Side-chain changes in a minibinder against dihydrofolate reductase

The target is dihydrofolate reductase from a Planctomycetota bacterium.

Target sequence: MSFAIVVAVDNENGIGKNGALPWRLSADLKYFAQLTKQTNGLPPTVIMGRKTYASIPEKFRPLPERRNVVISRQADLAYAGAEIAHSLQEALDLVAADAAPIYVIGGGQIYAEALKHPHCGNLFITHVDRNADCDVFFPNYSRFKLVSEQDSLTEGDISFKFCKWRA

Starting binder sequence: QEPLTPEQREEFQWLGVYFFLQQIRGSRFGDYDDEEGNSVPIEKLRKFMKKFEKATTLEEARRLFDEYMREAVEYAESRQ

Backbone model:
Amino acid sequence: MSFAIVVAVDNENGIGKNGALPWRLSADLKYFAQLTKQTNGLPPTVIMGRKTYASIPEKFRPLPERRNVVISRQADLAYAGAEIAHSLQEALDLVAADAAPIYVIGGGQIYAEALKHPHCGNLFITHVDRNADCDVFFPNYSRFKLVSEQDSLTEGDISFKFCKWRA
Amino acid sequence: QEPLTPEQREEFQWLGVYFFLQQIRGSRFGDYDDEEGNSVPIEKLRKFMKKFEKATTLEEARRLFDEYMREAVEYAESRQ
Repeated sequence: MSFAIVVAVDNENGIGKNGALPWRLSADLKYFAQLTKQTNGLPPTVIMGRKTYASIPEKFRPLPERRNVVISRQADLAYAGAEIAHSLQEALDLVAADAAPIYVIGGGQIYAEALKHPHCGNLFITHVDRNADCDVFFPNYSRFKLVSEQDSLTEGDISFKFCKWRA
Repeated sequence: QEPLTPEQREEFQWLGVYFFLQQIRGSRFGDYDDEEGNSVPIEKLRKFMKKFEKATTLEEARRLFDEYMREAVEYAESRQ
């Protein structure tokens, strides 16, 4: 069973600065929302850390039209509408029988673990044409090959494009 | 000028949540059980939701959402 990573990077593979994303791209926001809901059958799975999930206002969680899996080391943790796993590997094992797409949606430590995982098959990377002087970086992904690239988009003074990479 | 419908209000709030999730992708926040929940993206989302409760027109809702996105970027850039 393979899974995908969804991420946006700057020209130096930066993914964040001072705990924030140093760009605002409405099209990338909409792309992320639609990509993680895309299916021809069972709802896609999104895997995220506990702090990420808990920070979503309760009215807006679980993310609709998606199987939500939350990673936490806490015993007996429960969130209505979400499944709990105690590691990335346990989350992947939990959903291994599904034919539906699996998306890892962060944060940074989970991305690093996911990118090294042998079942990480696809990367959906938004390439932002900016030098944002980031302090958090997406790891080397040279084992992946570019398999699709959409035309560049521009919002304000920022150009970007959606790319798909495959192992 | 156009009134903000309940459906439009919820749509903007969802966009705020999705933008928050993208902010988190670029940080160490939101991993396992680490760190407190009072990071910049969380603070920005809470502020947006609070201001948004009082919006009554579509123009105001759009302005508040754009402001929310802009402020997150400006914070990251100002920390140099």

All structures and binding outcomes here come from computation, not from experiment.

The first mutant, p.Gln22Ile, is predicted to bind far more loosely than the parent sequence, here the starting binder. Gln22, in the binder's first helix, hydrogen-bonds to target Asp28 and rests against Leu29 and Phe32. Isoleucine cannot make those hydrogen bonds, which may matter in this background, but the mutant yields no reliable model to check.

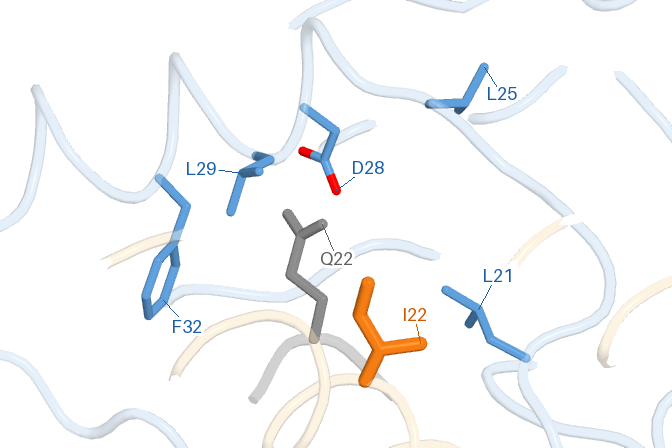
The p.Gln22Ile site near target Asp28, Leu29 and Phe32, with the old side chain gray, the new one orange and target residues blue. In every panel, a dashed line is a polar contact in that particular model; only those that persist from model to model count as bonds in the text.

For p.Asp31Phe, the computed strength of binding shrinks sharply. Asp31, in the binder loop after the first helix, hydrogen-bonds to the target backbone from Gly107 to Ile110. Backbone NH groups at the start of a helix typically welcome a small polar acceptor, so a bulky ring probably fits badly. No dependable complex emerges.

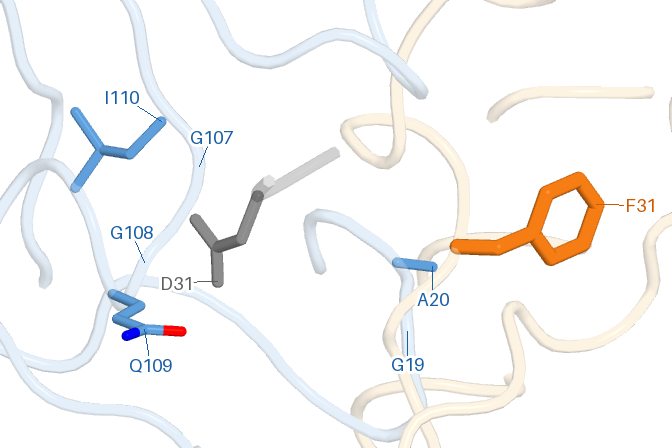
The p.Asp31Phe mutant overlaid on the parent's pose, beside target Gly107 to Ile110.

The predicted affinity of p.Ile42Arg comes out far behind that of the parent sequence. Ile42, in the binder's second helix, lies against target Ser55. A long, charged side chain may disturb this fit or the binder's own packing, though the mutant's placement is too uncertain to tell.

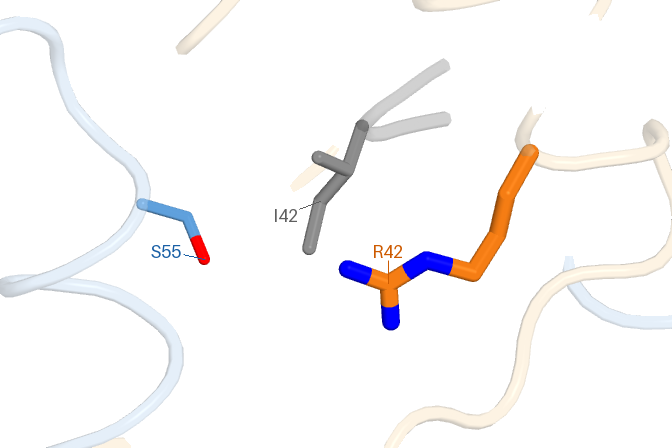
The p.Ile42Arg mutant overlaid on the parent's pose, beside target Ser55.

With p.Asp33Glu, modelled binding worsens greatly, and the complex is poorly defined. The binder's loop residue Asp33 forms a salt bridge with target Arg50 and hydrogen-bonds to Ser72 and the backbone of Arg73 and Gln74. Glutamate keeps the charge but adds a carbon, suggesting that this network depends on exact reach.

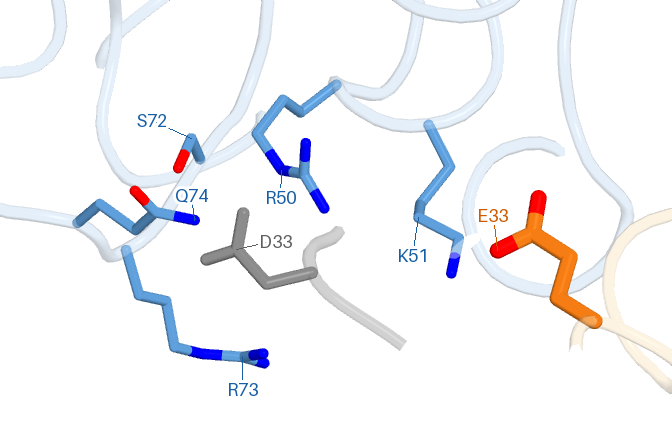
The p.Asp33Glu mutant overlaid on the parent's pose, among target Arg50, Ser72, Arg73 and Gln74.

The p.Leu21Pro mutant is expected to be a much looser binder than the parent sequence. Leu21, in the binder's first helix, nestles among the hydrophobic target residues Phe32, Ile56 and Leu63. Proline is shorter and lacks the backbone NH that a helix needs, and either could explain why no trustworthy arrangement appears.

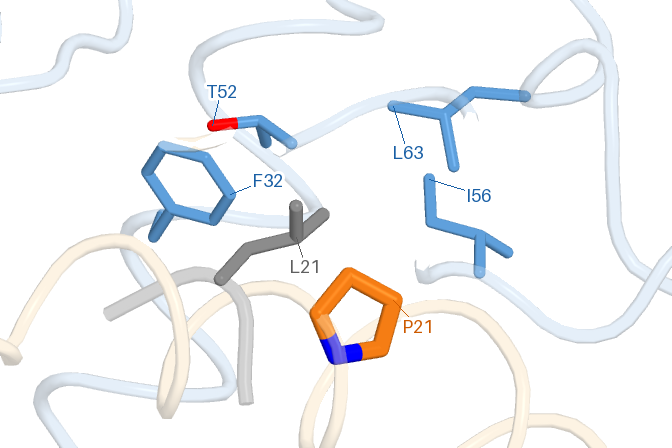
The p.Leu21Pro mutant overlaid on the parent's pose, near target Phe32, Ile56 and Leu63.

For the mutant combining p.Arg25Trp, p.Gly30Glu and p.Glu77Leu, predicted binding strength falls steeply. In the parent sequence, Arg25 reaches from the first helix to target Val6, Val7, Phe32 and Tyr111 and pairs with Asp28. The backbone of binder Gly30 bonds to target Gly49 and Thr52, while Glu77, in the third helix, pairs with target Arg130. The changes remove the charges behind these pairings and may crowd the loop. No credible complex results, and no single change can be blamed.

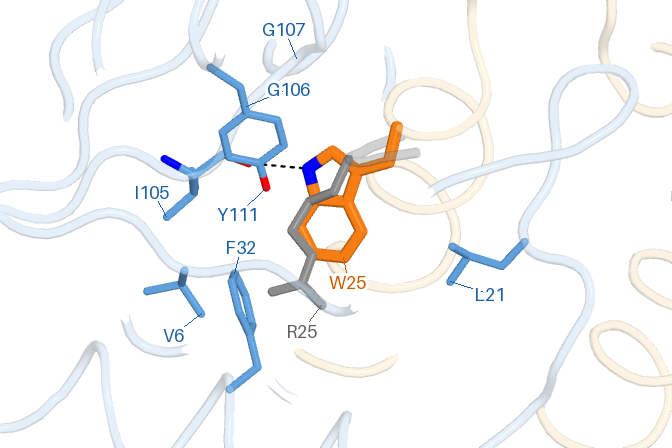
The p.Arg25Trp site among target Val6, Phe32 and Tyr111.

The computed affinity of p.Asp31Met also trails far behind, with no settled binding mode. Methionine is more flexible than the phenylalanine tried earlier, but it too is a poor substitute for a carboxylate against the target backbone at Gly107 to Ile110. The site appears to need a compact polar group.

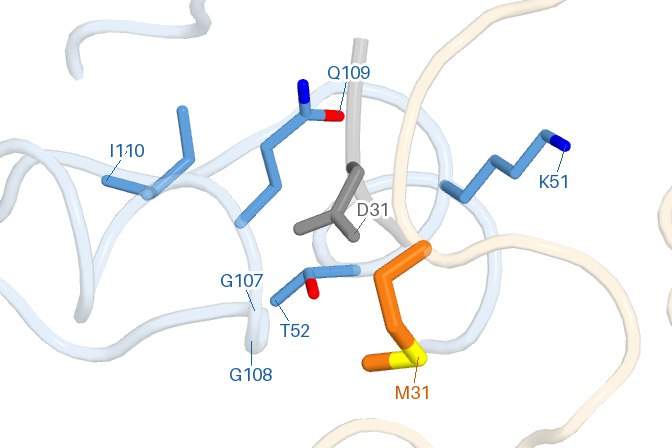
The p.Asp31Met site beside target Gly107 to Ile110.

With p.Arg46His, predicted binding improves. Arg46, in the binder's second helix, has no stable target contact, whereas histidine grazes target Ser55 and Pro57. Elsewhere, binder Asn38 gains a hydrogen bond to the backbone of target Asn18, and binder Asp31 gains a backbone bond with target Arg50. Binder Gln22 picks up target Leu21 but loses Phe32 and the Asp28 backbone, and binder Gly30 lets go of target Gly49. The compact ring may help the binder settle, although such light contact hardly explains the gain. This mutant becomes the parent sequence.

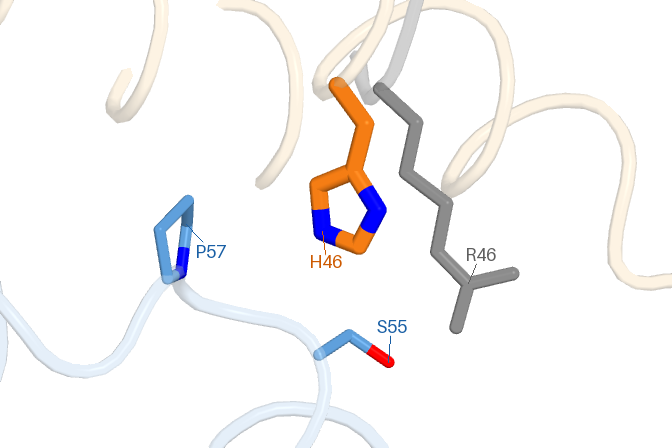
The p.Arg46His site next to target Ser55 and Pro57.

The p.Trp14Tyr mutant is predicted to bind far more weakly than this new parent sequence. Trp14, in the binder's first helix, covers target Phe60 and Pro64. Tyrosine is smaller but still aromatic, so the old contacts do not explain so large a drop, and the mutant's own position is unresolved.

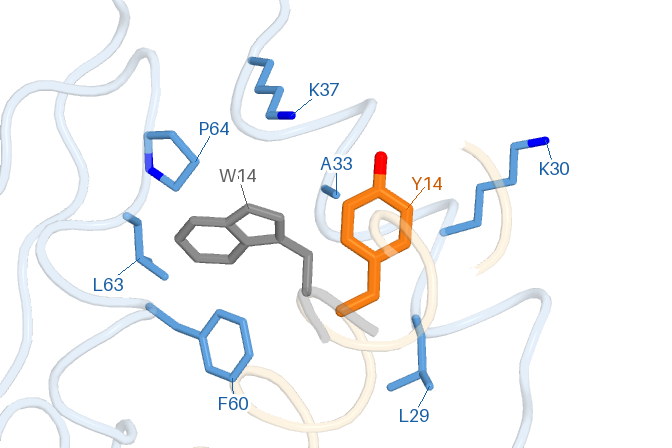
The p.Trp14Tyr site near target Phe60, Leu63 and Pro64.

For p.Tyr18Asn, the expected strength of binding drops a long way. Tyr18, also in the binder's first helix, lies against target Phe32 and Ala33 and hydrogen-bonds to Arg66. Asparagine probably lacks the surface and length to do both jobs, and no convincing complex forms.

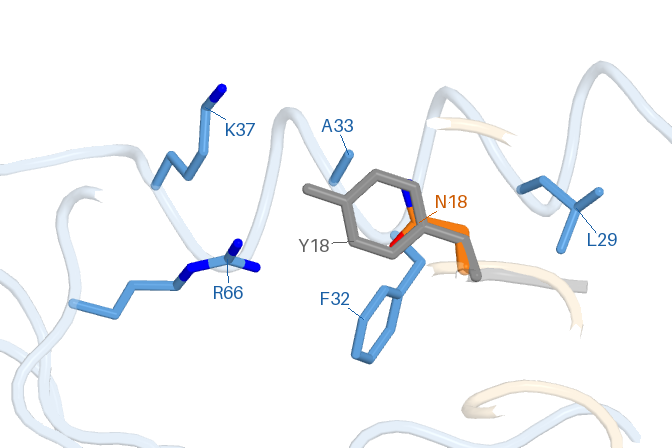
The p.Tyr18Asn site near target Phe32, Ala33 and Arg66.

The predicted affinity of the mutant combining p.Trp14Tyr, p.Gln22Ile and p.Pro41Ile comes out ahead. Binder Tyr14 keeps the contacts with target Phe60 and Pro64. Ile22 gives up the hydrogen bond to target Asp28 but joins a hydrophobic cluster of Leu21, Leu29 and Phe32. In the binder's second helix, Ile41 sits against target Ala20, which proline only brushed. Hydrogen bonds from the binder's loop also rearrange.

The changes at positions 14 and 22 each fared very poorly alone, so their effects seem to depend on context. Ile41 might compensate, but it is never tested by itself. All three changes join His46 in the parent sequence.

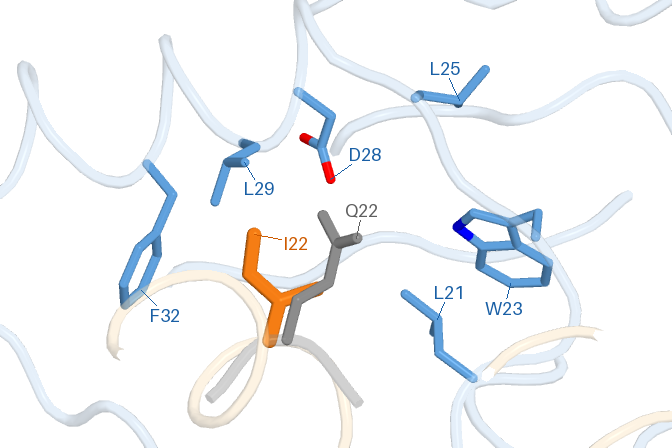
The p.Gln22Ile site among target Leu21, Asp28, Leu29 and Phe32.

With p.Tyr18Asp, p.Arg25Gln and p.His46Arg together, modelled binding worsens. Binder Asp18 stays near target Phe32 and Ala33 and forms salt bridges with Lys37 and Arg66. Gln25 hydrogen-bonds to target Tyr111 and the Val6 backbone but loses the Asp28 salt bridge. Restoring Arg46 removes the bond that histidine now makes to the backbone of target Ser55, and the binder's loop loses backbone bonds to target Arg50 and Gly108. The new polar contacts apparently do not repay these losses, whose separate costs are unknown.

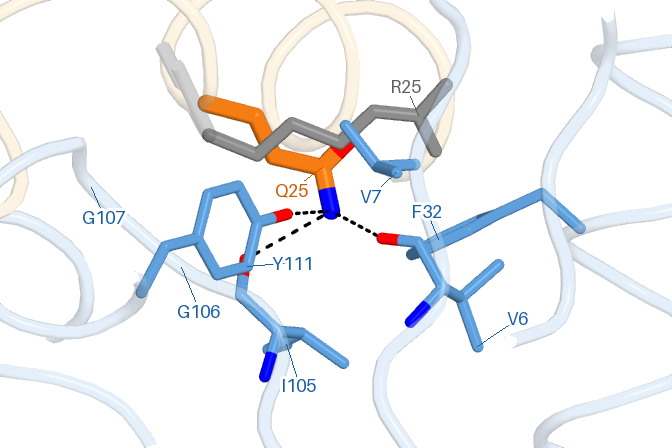
The p.Arg25Gln site near target Val6, Val7 and Tyr111.

A mutant carrying p.Arg25Leu, p.Val73Thr and p.Ala76Phe is computed to bind far more loosely, and cannot be placed with confidence. Leucine cannot pair with target Asp28 as Arg25 does. In the binder's third helix, Val73 lies along target Pro22 to Arg24, and Ala76 along Ala20 to Pro22. Threonine adds polarity and phenylalanine adds bulk to that close fit, so any of the changes could be responsible.

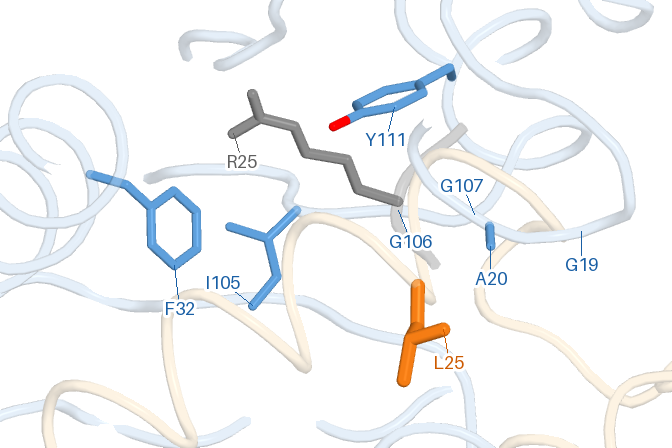
The p.Arg25Leu site, with the mutant overlaid on the parent's pose, near target Phe32, Ile105 and Tyr111.

For p.Asp34Glu, p.Asp66Gln and p.Val73Ala combined, predicted binding strength declines. Glu34 skims target Arg50 and Lys51 from the binder's loop, where aspartate had no lasting contact. In the third helix, Gln66 hydrogen-bonds to target Arg24 but forfeits aspartate's salt bridge, and Ala73 keeps target Trp23 while losing Pro22 and Arg24. Binder Arg70 now meets that arginine, but a looser fit along this target loop plausibly accounts for the decline.

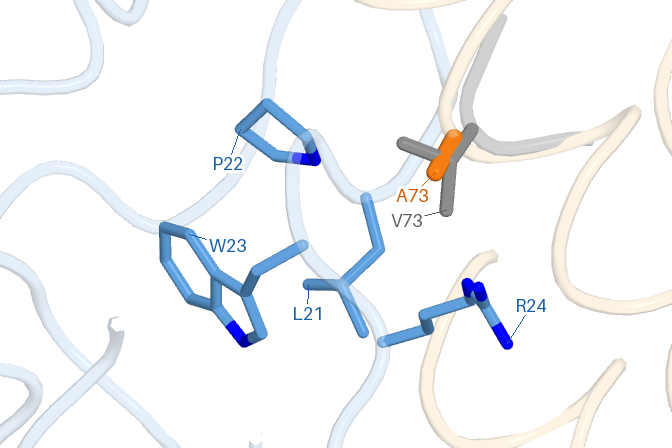
The p.Val73Ala site against target Pro22, Trp23 and Arg24.

The computed affinity of the mutant with p.Ile22Leu, p.Phe29Trp and p.Asp31Asn comes out about even. Binder Leu22 keeps target Leu29 and Phe32 but loses Leu21. In the binder's loop, Trp29 holds target Lys51 while leaving Thr52 and Ser55, and Asn31 trades aspartate's bonds to the target backbone for one to Gln109. Binder Tyr32 gains a backbone bond with target Lys51. Asparagine's tolerance in this company suggests that small size and polarity matter more at position 31 than charge. The parent sequence is kept.

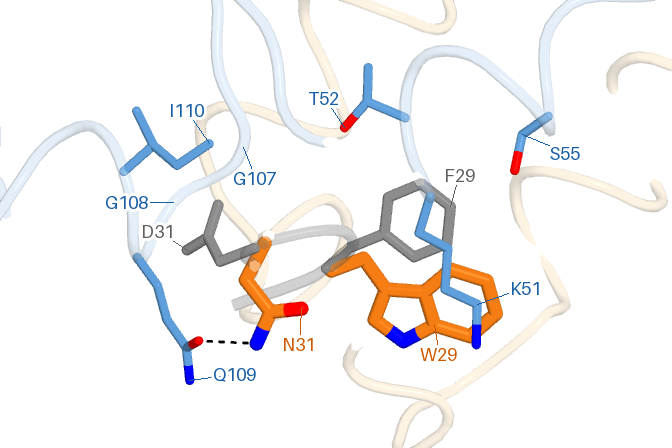
The p.Asp31Asn and p.Phe29Trp sites near target Lys51, Thr52, Ser55 and Gln109.

With p.Gln13Glu, predicted binding holds about steady. Both side chains lean from the binder's first helix onto target Phe60, so their similar shape seems to count for more than charge. Elsewhere, binder Ile24 and Asp31 gain hydrogen bonds, while Arg25 loses its salt bridge to target Asp28, which therefore appears not to be indispensable. The change is not carried forward.

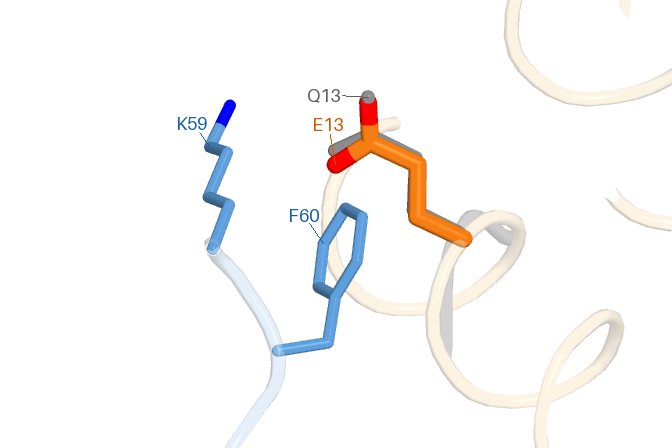
The p.Gln13Glu site beside target Lys59 and Phe60.

The best design carries p.Trp14Tyr, p.Gln22Ile, p.Pro41Ile and p.Arg46His. Its interface is modelled with confidence, and it is predicted to bind better than the starting binder.

Final binder sequence: QEPLTPEQREEFQYLGVYFFLIQIRGSRFGDYDDEEGNSVIIEKLHKFMKKFEKATTLEEARRLFDEYMREAVEYAESRQ

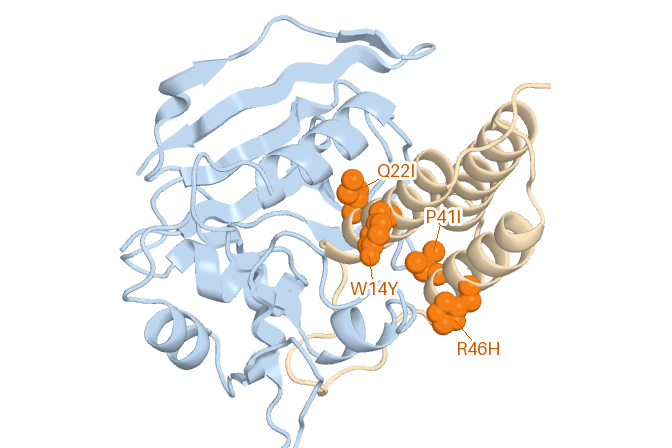
The whole final complex, with the target pale blue, the binder pale orange and side chains that differ from the start as orange spheres.

Against this target, the predictions favor a largely hydrophobic face on the binder's first helix: an aromatic residue at 14 over target Phe60 and Pro64, Tyr18 reaching target Arg66, and Leu21 against target Phe32. Tyrosine at 14 and isoleucine at 22 are favored only in combination, alongside Ile41 and His46. Arg25 is worth keeping, though its replacements always come with other changes.

In the binder's loop, the predictions favor a small polar residue at 31 for target Gly107 to Ile110, and aspartate at 33 for target Arg50 and Ser72. They favor Ile42 and His46 beside target Ser55 and, more tentatively, Asp66, Val73 and Ala76 along target Ala20 to Arg24. They disfavor proline at 21, small polar residues at 18, large hydrophobic ones at 31, a longer acid at 33 and arginine at 42 or 46.